Designing a minibinder for a Sphingomonadales peptidyl-prolyl cis-trans isomerase

Target sequence: MARGERPISPLRIALLLLQAAPIQAPAAEAPLSSVTTASGLRFEVLQVGTGRRPRPGDAVLVTYVGRLADGTIFDSATRPVGLSVSGAIPGFTEALLLMNEGGRYRFVIPARLAYGTRGRPGVVPPNSALDFTLSLLRVGRPAAAH

Starting binder: SRERREFENTKRFYLQEMENMLERVREARERGDREEAREARRELMEMLKEYLQFLRENAELEE

In silico complex, binder last:
Amino acid sequence: MARGERPISPLRIALLLLQAAPIQAPAAEAPLSSVTTASGLRFEVLQVGTGRRPRPGDAVLVTYVGRLADGTIFDSATRPVGLSVSGAIPGFTEALLLMNEGGRYRFVIPARLAYGTRGRPGVVPPNSALDFTLSLLRVGRPAAAH
Amino acid sequence: SRERREFENTKRFYLQEMENMLERVREARERGDREEAREARRELMEMLKEYLQFLRENAELEE
Repeated sequence: MARGERPISPLRIALLLLQAAPIQAPAAEAPLSSVTTASGLRFEVLQVGTGRRPRPGDAVLVTYVGRLADGTIFDSATRPVGLSVSGAIPGFTEALLLMNEGGRYRFVIPARLAYGTRGRPGVVPPNSALDFTLSLLRVGRPAAAH
Repeated sequence: SRERREFENTKRFYLQEMENMLERVREARERGDREEAREARRELMEMLKEYLQFLRENAELEE
């Protein structure tokens, strides 16, 4: 029954590790992982959230910074803003559905999940991928009355 | 306007969540669950502090 635990062996993993990988650097700004979804969305977990996961009918409070490929910020919310999960561009919605409350992710949204070949005139050029850093502060419930 | 819409959405988020937490307090008290009632009240007070800060930061949009 007593199972020896070896913090350095990947083998103990499974369990607890929990902190299988000694994550000293990741406590900083280093990405913990990088994933590409079937839709082509790519994301990296900067901080793991421990709260609820949003659903399509939910509202959330977030902060974010969105950048173009050249580093230009095209949109940001540096103080908390409420938004509908299903009301965002498709890639942003997909990213939210992958997060937990308290999380902070960086994600890159390909143009077809954002503003496509048309872009947003004056703001986002045609065929632009979007680079977001997003903090999911709270997940709320949808309005009950209908 | 976008600023007005974002303000209204954010305000609605806070008001809805505070109402949900109030309901949690009421339900916990009804069933005698003191620990849950206390926790729900704590979360409600934290949300209220955040809401008041949000209103101060957006005073011009409030009226």

Every structure and every change in binding described here is a computed prediction, not a measurement.

Problem: Predicted verdict on p.Arg5Glu?

Solution: Neutral. Binder position 5, in the first helix, makes no lasting contact with the target as Arg or as Glu, so the charge reversal probably goes unfelt. The starting design remains the current lead.

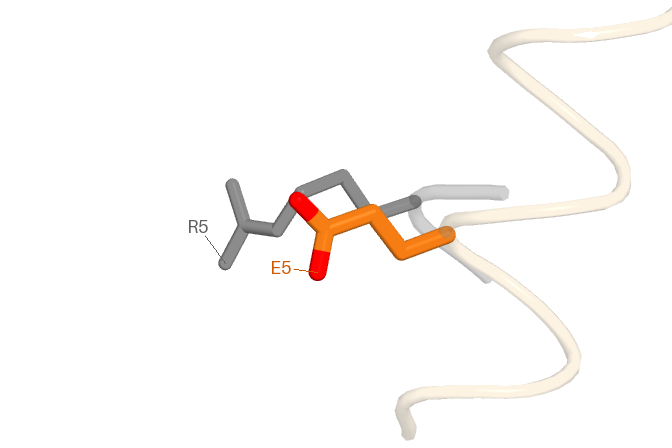
The p.Arg5Glu site, with the old side chain gray and the new one orange; target residues, blue elsewhere, are too distant to appear. The close-ups each come from a single predicted structure, whose polar contacts are dashed; a bond that most other predictions lack is treated as absent in the text.

Problem: What is the expected affinity change for the p.Phe13Leu variant?

Solution: A large decrease. In the first helix, binder Phe13 rests against target strand residues Ala59, Val60, Leu61, Arg138, Val139 and Gly140. With Leu, no reliable bound arrangement emerges. Leu is also hydrophobic, but presumably cannot cover this patch as a broad, flat ring does. Phe13 stays.

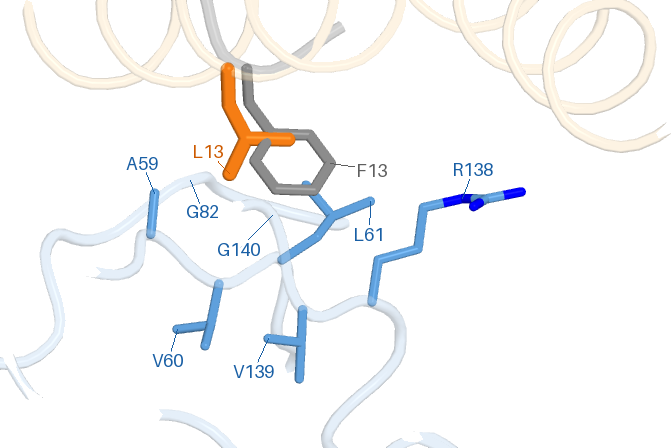
The p.Phe13Leu site, with target Ala59 to Leu61 and Arg138 to Gly140.

Problem: Predicted gain, loss or no change from p.Glu17Ala?

Solution: Loss. One helical turn further on, binder Glu17 lies against target Gly140 and hydrogen-bonds to the backbone of target Arg141, where a strand gives way to a loop. Ala keeps neither contact, probably for want of reach and a polar tip. Glu17 stays.

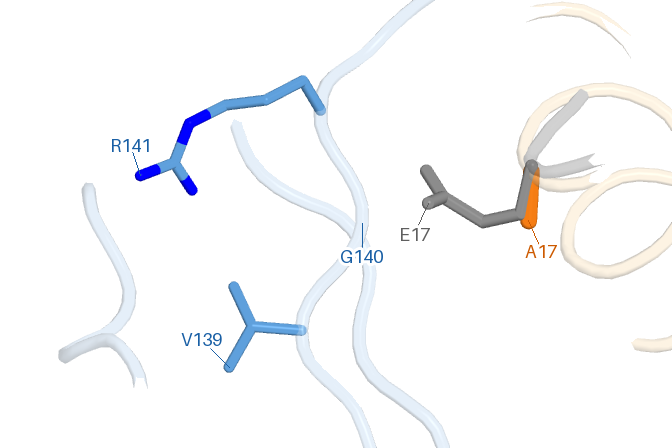
The p.Glu17Ala site, with target Val139, Gly140 and Arg141.

Problem: Rate p.Arg24Asp for its predicted effect on binding.

Solution: Beneficial, most likely. Binder Arg24, late in the first helix, has no regular partner, whereas Asp forms a salt bridge with target Arg141. Binder Asn20 also gains hydrogen bonds to the backbone of target Pro142 and Ala144. A negative charge appears to suit this positive loop, and the variant becomes the current lead.

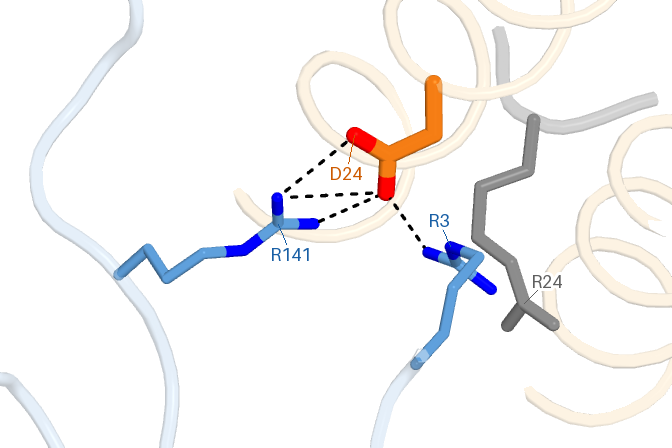
The p.Arg24Asp site, with target Arg3 and Arg141.

Problem: Is the p.Phe13Ile variant predicted to hold the target as well as the current lead?

Solution: No, far less well. The binder shifts, and its Ile13 meets target Ala59, Leu61 and Gly82 but gives up Val60 and Arg138 to Gly140. As with Leu, a branched aliphatic group seems a poor substitute for the ring, so Phe13 is retained.

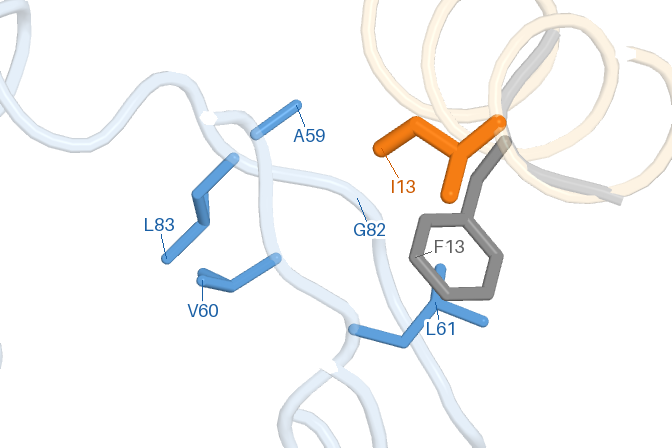
The p.Phe13Ile site, with the old binder overlaid on the new pose near target Ala59 to Leu61, Gly82 and Leu83.

Problem: Predicted verdict on p.Arg2Glu + p.Gln16Leu?

Solution: Detrimental. Binder Arg2 forms a salt bridge with target Asp75 and a hydrogen bond with target Tyr64, and Glu keeps neither. Binder Leu16 still touches target Ala143 but lacks the bond from Gln to the target Arg141 backbone. The binder also shifts. Putting an acid near target Asp75 is a plausible cause, though the two mutations cannot be separated. Both are dropped.

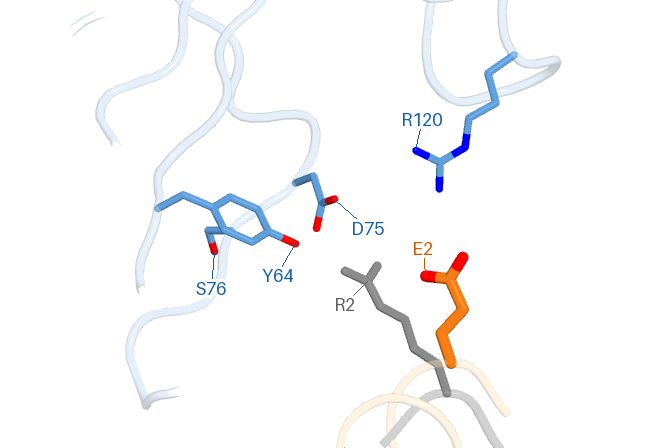
The p.Arg2Glu site, with target Tyr64, Asp75, Ser76 and Arg120.

Problem: What is the expected affinity change for the p.Met21Arg variant?

Solution: None to speak of. Binder Met21 only grazes target Arg141, and Arg brings a like charge close to it. Binder Glu17 loses its salt bridge to that residue, and binder Asn20 its bonds to target Pro142 and Ala144. These contacts do not explain the unchanged outcome. Met21 stays.

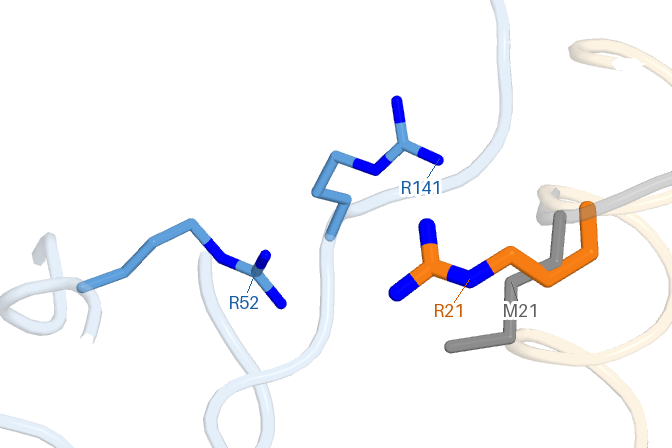
The p.Met21Arg site, with target Arg52 and Arg141.

Problem: Predicted gain, loss or no change from p.Phe13Ser + p.Asn20Gln?

Solution: A large loss, with no dependable docking. In the current lead, binder Phe13 covers the target strands while binder Asn20 bonds to the backbone of target Arg141, Pro142 and Ala144. Given the other results at position 13, small, polar Ser is the likelier cause, but Gln20 is not tested alone. Neither is kept.

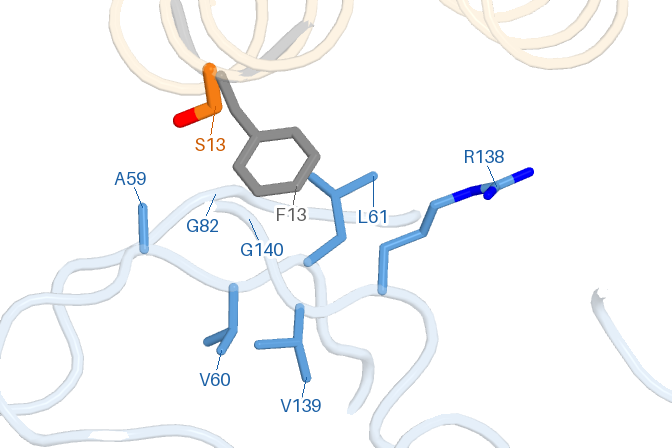
The p.Phe13Ser site, with the variant overlaid on the earlier pose near target Ala59 to Leu61 and Arg138 to Gly140.

Problem: Rate p.Ala40Leu for its predicted effect on binding.

Solution: Neutral, most likely. Neither Ala nor Leu at this position in the binder's second helix engages the target consistently, so the extra hydrophobic bulk seems to have nothing to bury. Binder Glu17 loses contact with target Gly140, and binder Glu57 a bond to target Arg79, at no evident cost. The current lead stands.

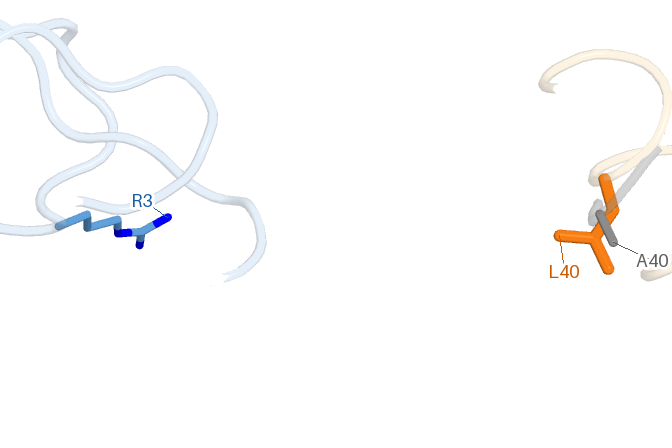
The p.Ala40Leu site, with target Arg3.

Problem: Is the p.Glu6Met variant predicted to hold the target as well as the current lead?

Solution: Yes, about as well. Early in the binder's first helix, Glu6 and Met6 both lean on target Val81, so removing the charge adds no new partner. Elsewhere, binder Glu57 trades a hydrogen bond for a salt bridge with target Arg79, and binder Glu17 loses its salt bridge. Met is not adopted.

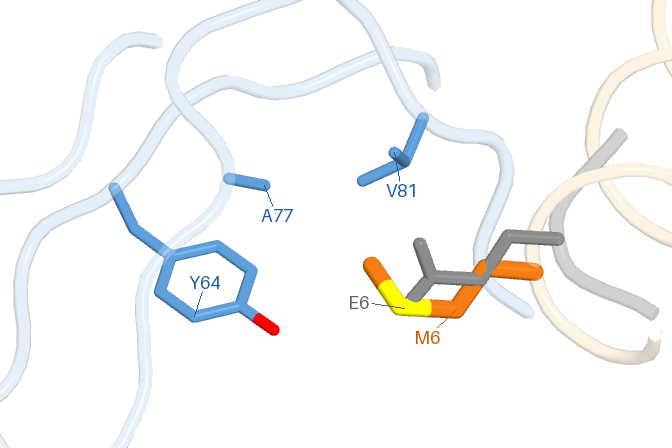
The p.Glu6Met site, with target Tyr64, Ala77 and Val81.

Problem: Predicted verdict on p.Glu17Leu?

Solution: Strongly detrimental. In the current lead, binder Glu17 touches target Gly140 and holds target Arg141 by both a backbone hydrogen bond and a salt bridge. Leu can form neither bond, and no convincing complex is found. Together with the Ala result, this suggests the site needs a polar group, not merely bulk. Glu17 stays.

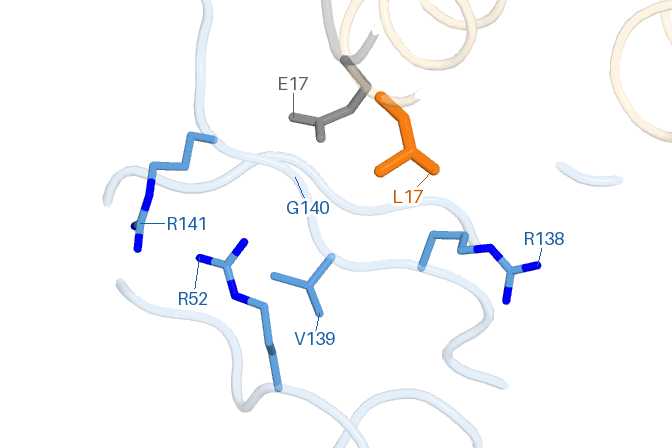
The p.Glu17Leu site, with target Arg52 and Arg138 to Arg141.

Problem: What is the expected affinity change for the p.Glu6Arg + p.Gln16Thr variant?

Solution: An increase. Binder Arg6 keeps the contact with target Val81 and adds Ala77, a salt bridge to Asp75, and hydrogen bonds to Tyr64 and the Ser76 backbone. Binder Arg2 gives up its own bond to target Tyr64. Binder Thr16 stays against target Ala143 but loses the bond to the Arg141 backbone. A long, positive side chain plausibly suits this acidic, polar patch, although neither mutation is tested alone. The pair enters the current lead.

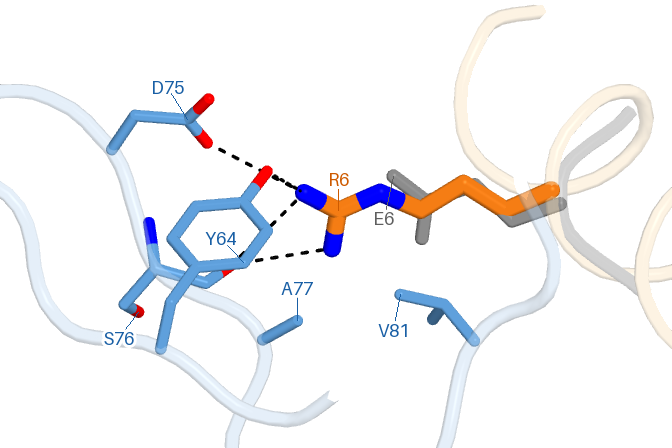
The p.Glu6Arg site, with target Tyr64, Asp75, Ser76, Ala77 and Val81.

Problem: Predicted gain, loss or no change from p.Glu50Gln?

Solution: No change. Glu50, in the binder's second helix, forms a salt bridge with target Arg138 that uncharged Gln loses. Binder Asn20 meanwhile regains a bond to the target Arg141 backbone. The salt bridge may be worth little, or its loss may be offset. Glu50 stays.

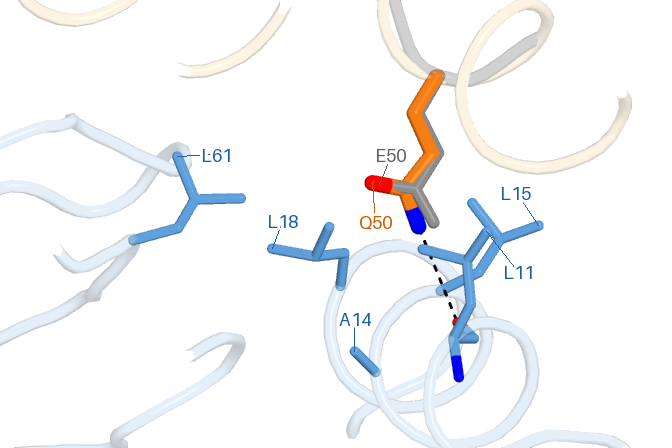
The p.Glu50Gln site, with the old binder overlaid on the new pose near target Leu11, Ala14, Leu15, Leu18 and Leu61.

Problem: Rate p.Thr10Met + p.Thr16Arg for its predicted effect on binding.

Solution: Very harmful, most likely. Binder Thr10 touches target Val81 and hydrogen-bonds to the Gly82 backbone. Met reaches target Leu61, Pro80 and Val81 but forfeits that bond. Binder Arg16 adds contacts with target Arg141 and Pro142, yet binder Arg6 loses its bonds to target Tyr64, Asp75 and Ser76 and ends up near the like-charged Arg79. Bulkier Met may disturb its helical neighbor Arg6, but either mutation could be responsible. Both are discarded.

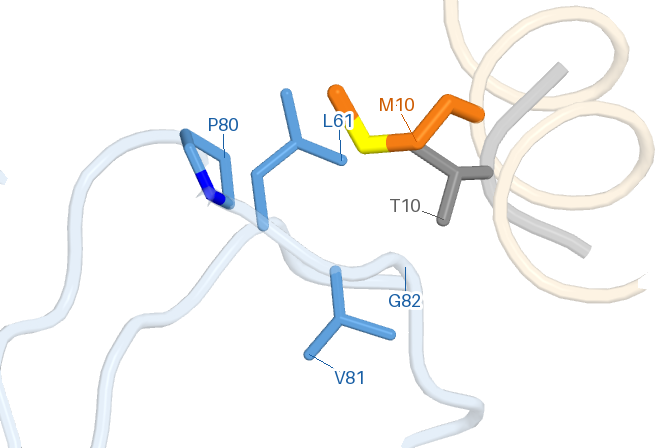
The p.Thr10Met site, with target Leu61, Pro80, Val81 and Gly82.

Problem: Is the p.Met47Leu variant predicted to hold the target as well as the current lead?

Solution: Yes, and even better. Met and Leu at this position in the binder's second helix both sit against target Arg138. Binder Phe13 recovers a contact with target Val139, and binder Asn20 its bond to the target Arg141 backbone. The less flexible Leu may seat the helices better, though its own contacts do not explain the gain. This variant becomes the current lead.

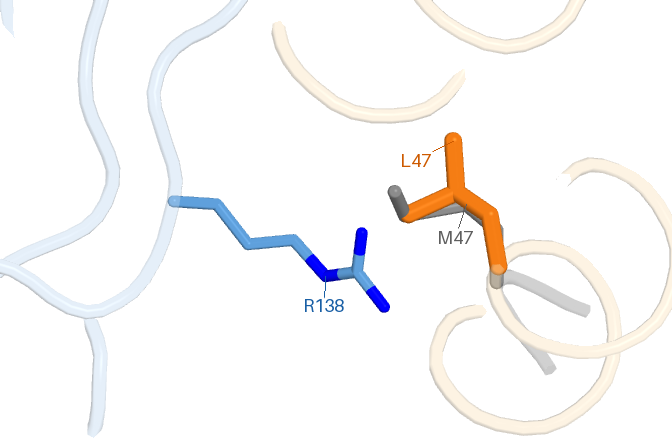
The p.Met47Leu site, with target Arg138.

Problem: Predicted verdict on p.Met21Arg in this new background?

Solution: Neutral. Binder Met21 brushes target Arg138 and Arg141, and Arg again sets a positive charge beside the latter. Binder Glu17 loses its salt bridge and binder Asn20 its packing against target Arg141, with no clear penalty that would match these losses. Met21 stays.

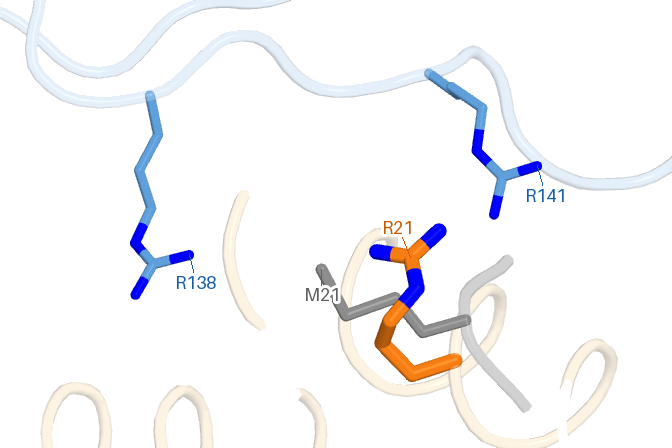
The p.Met21Arg site, with target Arg138 and Arg141.

The best design overall carries p.Glu6Arg + p.Gln16Thr + p.Arg24Asp + p.Met47Leu. It is predicted to bind far better than the starting design, through a confidently modelled interface.

Final binder: SRERRRFENTKRFYLTEMENMLEDVREARERGDREEAREARRELMELLKEYLQFLRENAELEE

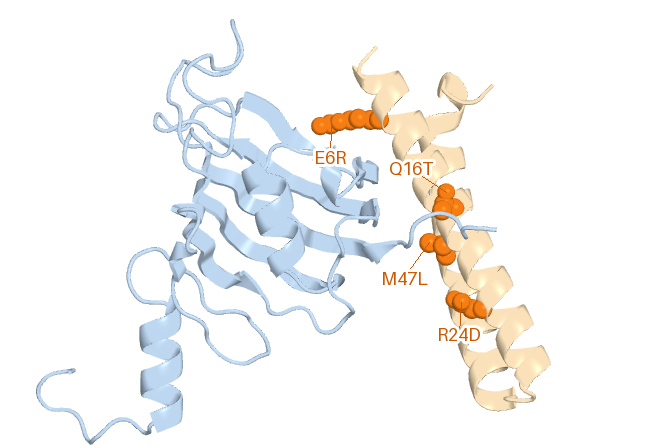
The final complex, with the target pale blue, the binder pale orange and the mutated side chains as orange spheres.

The predictions favor a binder whose first helix carries most of the interface. At its center they want aromatic Phe13 across the target strands bearing Ala59 to Leu61 and Arg138 to Gly140. On one side, they favor acidic Glu17 and Asp24 facing target Arg141, with Asn20 bonding to the loop backbone. On the other, they favor positive Arg2 and Arg6 near target Asp75 and small, polar Thr10 by target Gly82, although that evidence comes from paired mutations, as does the case for Thr16. In the second helix, Leu47 is preferred to Met against target Arg138.

Above all, the predictions argue against replacing the ring at binder position 13 or making position 17 nonpolar, and more tentatively against an acid at 2 or bulk at 10. The mutations tried at binder positions 5, 21, 40 and 50 make little predicted difference.